# Changes to a minibinder against an NPC2-like protein

The target was the NPC intracellular cholesterol transporter 2-like protein of *Lineus longissimus*.

Target sequence: MKALIPVLLALVAFDSGMSTPFMDCGSQAGKVESVDIATPGGRQGFLVRGEKATLTVVFTSYSQSKTAVGILKGNVSVWVLFTLSNPDACTQGVTCPMSKGTRYTFKTSVNIYQEYPPIRVEFQLQLKDDNYKDIICVRFPSEIM

Starting binder: MEEARRLAAEFVKQFAEENPELFKVPPAILVGEDELVELYPRLKSPEDQDKLLREFFKYMGENLQ

Predicted structure:
Amino acid sequence: MKALIPVLLALVAFDSGMSTPFMDCGSQAGKVESVDIATPGGRQGFLVRGEKATLTVVFTSYSQSKTAVGILKGNVSVWVLFTLSNPDACTQGVTCPMSKGTRYTFKTSVNIYQEYPPIRVEFQLQLKDDNYKDIICVRFPSEIM
Amino acid sequence: MEEARRLAAEFVKQFAEENPELFKVPPAILVGEDELVELYPRLKSPEDQDKLLREFFKYMGENLQ
């Protein structure tokens, strides 16, 4: 009967590592340890239009996949795709073939164009293996300003 | 939410009709609430995918509260 709304309390980290609350959405061969997306002029959870955002994901791989391809989607009441500047994680901080149990940092970028509206976005990042299966799947909130 | 989905469906149809040359294969006539994300794999290039998103956000800003 009743709606349950305030389930999320975001913990604001105060060390130099920026972290965003995140949820697993179907990781099959990895575990996300942290995720962040930020623009130079913004702050945790807020992206400034006209800037290039840096996306950083730290995860432990349980896969030995020879490939690892990133896909960034966002929900703005509908799902859209944000094109990563380099979706090939094997050239962006992940050693491929991956080693089981090894911790990797995938770092890439995405343009936040000036004409984007100031809206909340629920991002979804997937990293696909050789068989197009999710090594990781993570969802995390942000806002364009 | 219903309005955003309706606008997205209208946008999908309009974009595909106005930009058939951007697609790897000619897009079929789109009906109803076909998902915006399903257009991205049909586009020829990452630049075309960026064009789709930029135009969608512009359309949304003109038509959504």

All structures and effects on binding described here were computed, and none was measured in an experiment.

## Y40D

Y40D, in the binder's second helix, was predicted to weaken binding greatly relative to the starting design, which remained the reference. Y40 had rested against target V80 and L81 and hydrogen-bonded to the L81 backbone. The mutant could not be placed reliably, perhaps because a carboxylate is costly to strip of water beside nonpolar side chains.

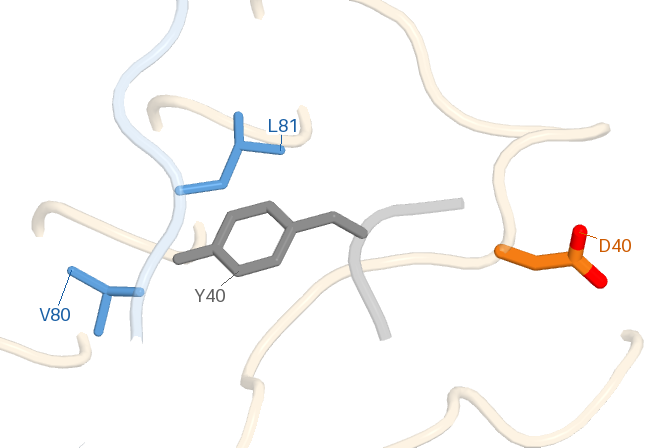
Y40D laid onto the earlier pose, with the old side chain gray, the new one orange, and target V80 and L81 blue. Only one of the repeated predictions is pictured each time, with dashes for its possible hydrogen bonds; only those that persist from model to model count as bonds in the text.

## A4Q and L53M

Combining A4Q and L53M gave a far poorer predicted binder. In the first helix, A4 had grazed target S77 and V78; in the third, L53 had nestled against target V80, F82 and Y116. No dependable complex emerged. Flexible methionine may have fitted this hydrophobic patch less well, although the larger glutamine could also have been responsible.

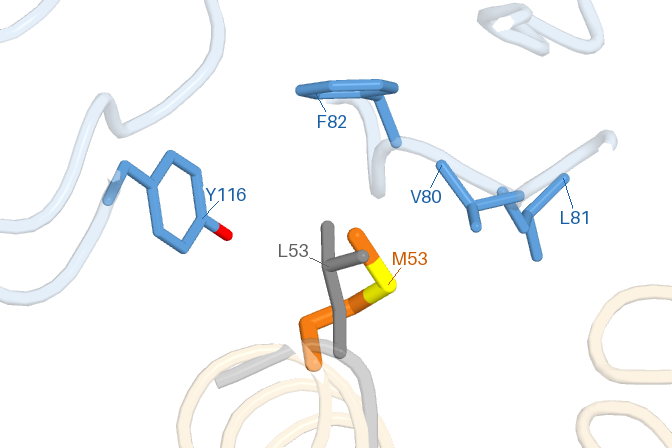
L53M beside target V80, F82 and Y116.

## L36S and Q49N

L36S in the second helix and Q49N in the third were together predicted to weaken binding sharply. The original contacts were light, L36 with target W79 and V80, and Q49 with target L81 and T83. With the mutant's placement uncertain, such marginal contacts did not explain so large a loss.

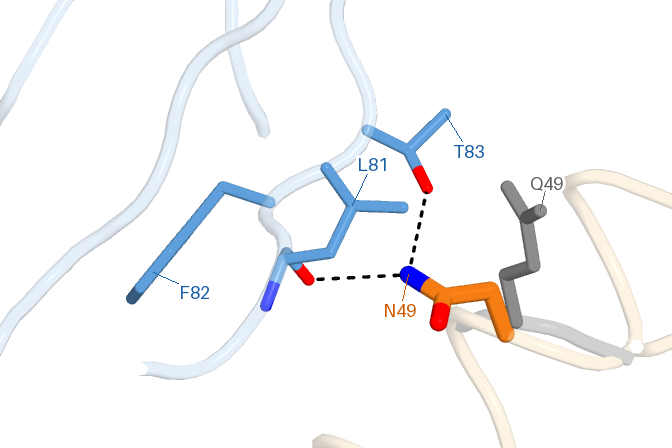
Q49N near target L81, F82 and T83.

## V37I and F56M

The mutant carrying V37I and F56M was a much poorer predicted binder. V37, in the second helix, had leaned on target W79, and F56, in the third, had covered target V78 and V80. Both replacements were nonpolar, yet no convincing arrangement was found, suggesting that shape mattered at one or both positions.

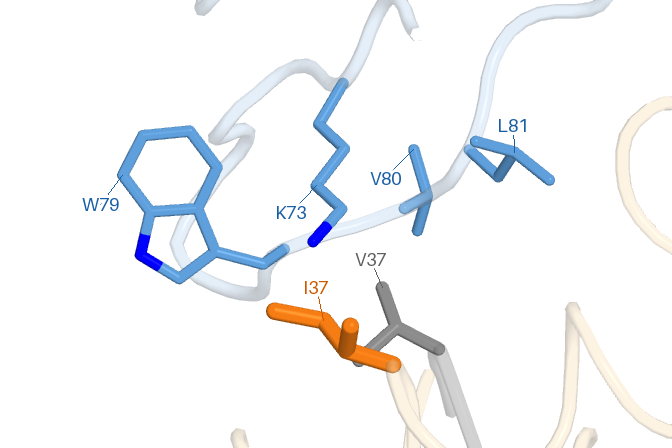
V37I with target K73, W79, V80 and L81.

## P46Y, L53V and F56M

The third-helix changes P46Y, L53V and F56M were predicted to weaken binding severely. P46 had only brushed target T83, whereas L53 and F56 had together covered target V78, V80, F82 and Y116. Shortening the leucine and removing the phenyl ring plausibly loosened this packing, but the new contacts were uncertain and no change was isolated.

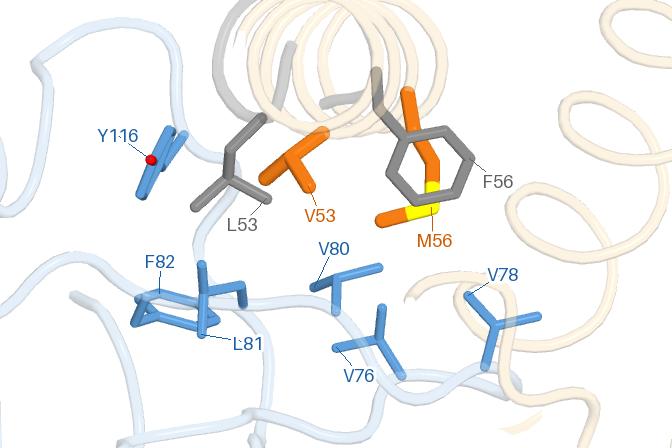
L53V and F56M among target V78, V80, F82 and Y116.

## Y40A

Y40A was predicted to strengthen binding, and this mutant replaced the starting design as the reference. Alanine kept contact with target L81 but gave up V80 and the backbone hydrogen bond, while binder F57 lost target I119. These losses did not explain the gain. Set beside Y40D, however, the result suggested that the ring was dispensable and that aspartate itself had been the difficulty.

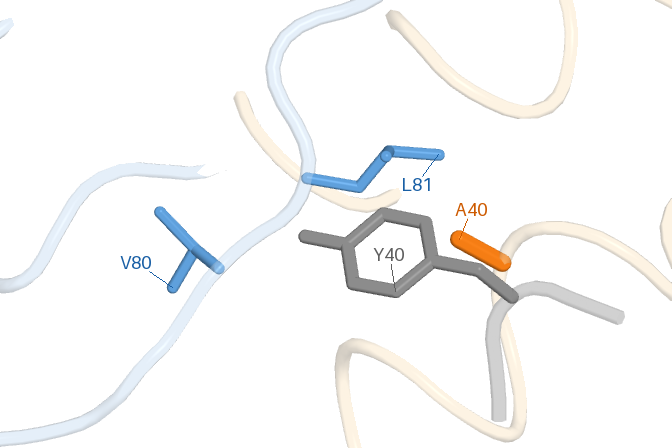
Y40A next to target V80 and L81.

## L22A and P27V

The loop changes L22A and P27V produced a poorer predicted binder and were not kept. Neither position made consistent contact with the target before or after. The effect may have been indirect, since leucine can support a fold and proline can stiffen a loop.

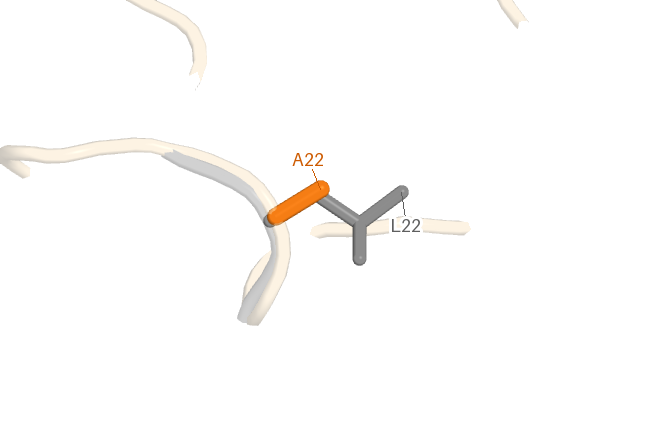
L22A, with no target residue near enough to draw.

## D50A

With D50A, in the third helix, binding was predicted to weaken greatly. Aspartate had both lain against target Y113 and hydrogen-bonded to it. Alanine preserved the contact without the bond, which pointed to the polar interaction as the valuable part. D50 was retained.

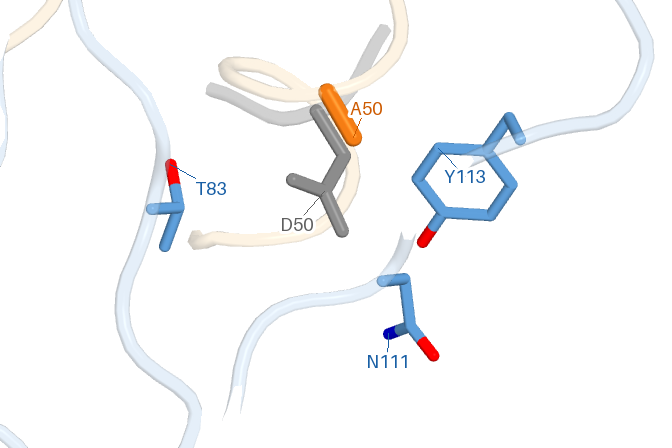
D50A near target T83, N111 and Y113.

## A16I and D34E

A16I and D34E together made a better predicted binder, which became the reference. Position 16, in the first helix, had no persistent target contact with either side chain. Loop residue D34 had skimmed target W79, and E34 had no regular partner, so the contacts left the improvement unexplained.

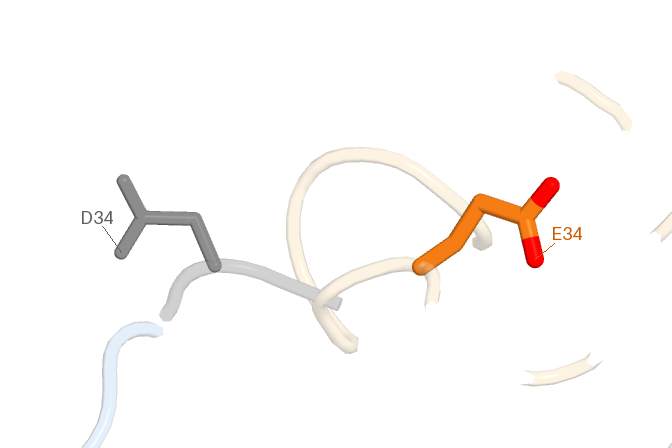
D34E, with the old binder laid onto the new pose and no target residue within drawing range.

## Q49L

Q49L was predicted to weaken binding substantially and was discarded. In the current reference, binder Q49 hydrogen-bonded to target T83. A leucine side chain could not do so, and the mutant had no well-defined position on the target. Branched, nonpolar bulk may have suited the space beside threonine poorly.

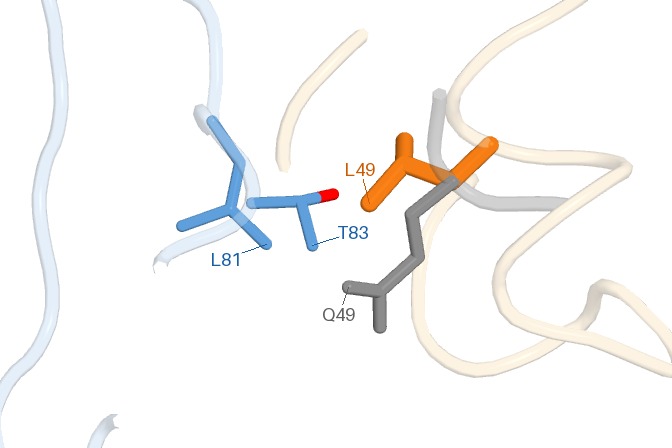
Q49L beside target L81 and T83.

## Q49A

Q49A left predicted binding essentially unchanged, and the reference kept glutamine. Alanine lost the hydrogen bond and only just reached target T83. That bond therefore appeared dispensable, and the penalty for leucine more likely reflected its shape or hydrophobic bulk.

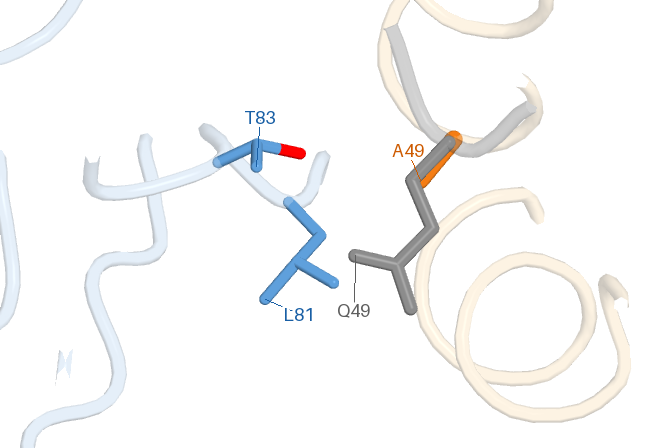
Q49A beside target L81 and T83.

## D50V and F57V

Pairing D50V with F57V yielded a far poorer predicted binder. D50 had hydrogen-bonded to target Y113, and F57, farther along the third helix, had sat among target V76, F82, Y116 and P117. No reliable complex was obtained. Valine offered neither a polar group nor the reach of a ring, although D50A suggested that losing aspartate alone might have sufficed.

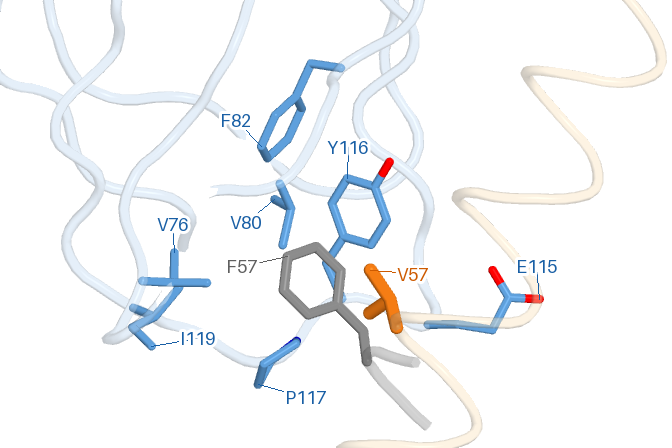
F57V among target V76, F82, Y116 and P117.

## P41K and L64Y

P41K in the second helix and L64Y near the C-terminus were predicted to strengthen binding, and both entered the reference. Unlike proline, K41 lightly touched target Y132, while position 64 still had no lasting contact.

Elsewhere, binder E33 gained a backbone-to-backbone hydrogen bond with target W79. Binder E34 settled against W79 and formed a salt bridge with target K73, whereas binder R5 loosened from target V78. Removing proline may have let the nearby loop adjust, but the two changes were not separated.

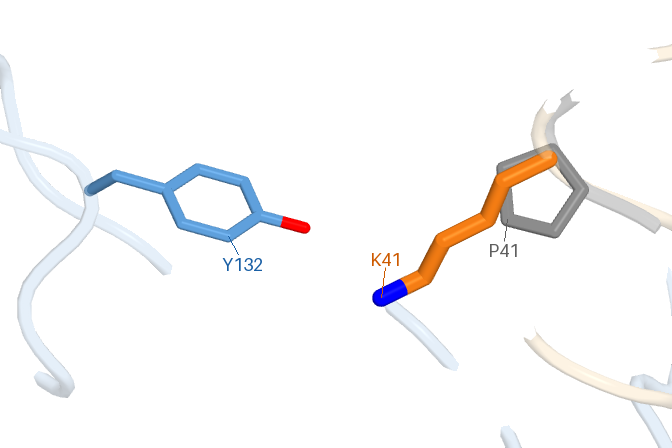
P41K near target Y132.

## D50T and F57Y

Binding was predicted to weaken drastically with D50T and F57Y. D50 had bonded to target Y113, and F57 had contacted target F82, Y116 and P117; the mutant's geometry was unresolved. Threonine may have been a poor substitute for the carboxylate, or the tyrosine hydroxyl may have been awkward in a largely nonpolar site.

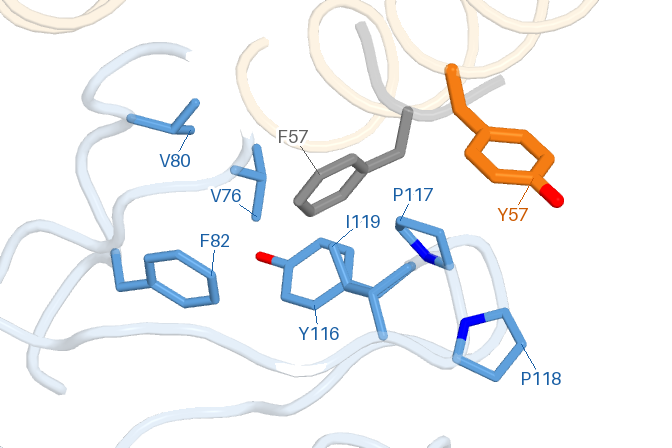
F57Y among target F82, Y116, P117 and I119.

## R54F and F57M

The third-helix mutant R54F with F57M was a poorer predicted binder and was set aside. F54 still met target Y113 and E115 but lost arginine's salt bridge to E115 and its contact with Y116. M57 kept target Y116 and P117 while exchanging F82 for V76. Target T83 gained contact with binder D50 and lost its hydrogen bond to Q49. Either the missing charge pair or the missing aromatic contact with F82 could have contributed.

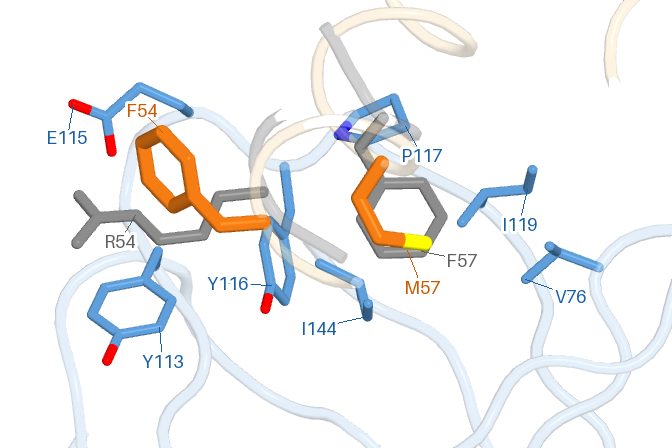
R54F and F57M with target V76, Y113, E115, Y116 and P117.

## M1D, R5N and V12Q

M1D at the N-terminus, with R5N and V12Q in the first helix, was predicted to strengthen binding, and all three changes were kept. D1 lay against target S77, which methionine had only grazed. N5 brushed target S77 as well as V78, which arginine had also skimmed, and position 12 remained without a steady partner.

Binder A4, V37 and K41 gained packing against target S77, L81 and I71, respectively. The backbone bond from binder E33 to target W79 was lost, as was the packing of binder L36 and R54 against target V80 and E115. Smaller polar residues may have suited the serine-bearing loop, but no single change could be credited.

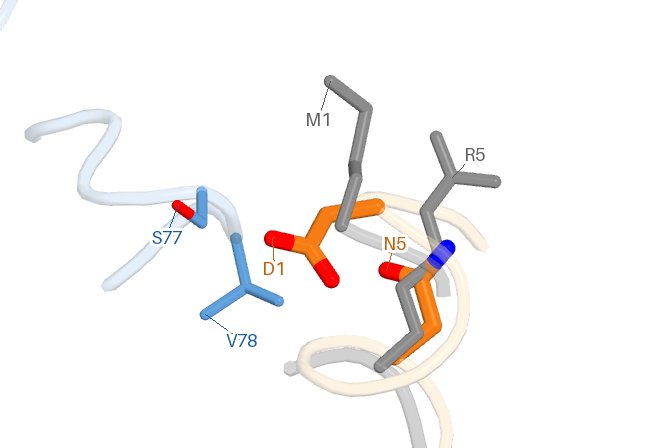
M1D and R5N beside target S77 and V78.

## The resulting design

This last mutant was the best overall, a far better predicted binder than the start, with a confidently modeled interface. It carried M1D, R5N, V12Q, A16I, D34E, Y40A, P41K and L64Y.

Final binder: DEEANRLAAEFQKQFIEENPELFKVPPAILVGEEELVELAKRLKSPEDQDKLLREFFKYMGENYQ

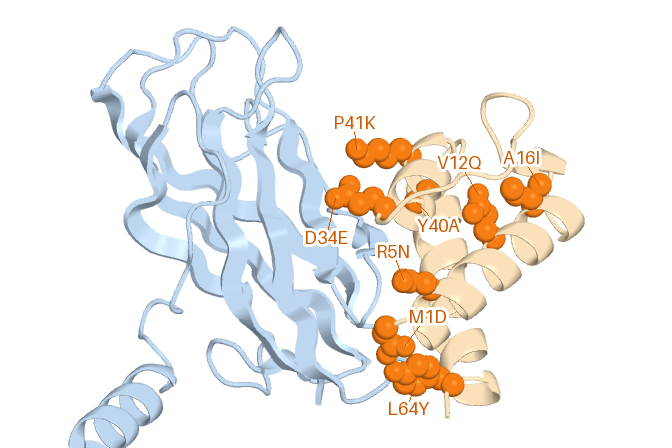
The final complex, with the target pale blue, the binder pale orange, and side chains differing from the start as orange spheres.

## What the predictions favored

The predictions favored a hydrophobic face of binder L53, F56 and F57 over target V76, V78, V80, F82, Y116, P117 and I119. Every mutant altering that face fared worse, though always with other changes present. Alongside it, binder D50 hydrogen-bonded to target Y113, the clearest individual requirement, and binder R54 paired with target E115.

Around target W79 and L81, the preferred binder had valine at 37 and a small alanine at 40, flanked by E34 pairing with target K73 and K41 hydrogen-bonding to target Y132. A polar N-terminus lay beside target S77, and binder position 49 accepted glutamine or alanine.

The single changes argued against aspartate at 40, leucine at 49 and removal of the carboxylate at 50. With less certainty, the combined changes argued against reshaping the hydrophobic face, even with other nonpolar residues.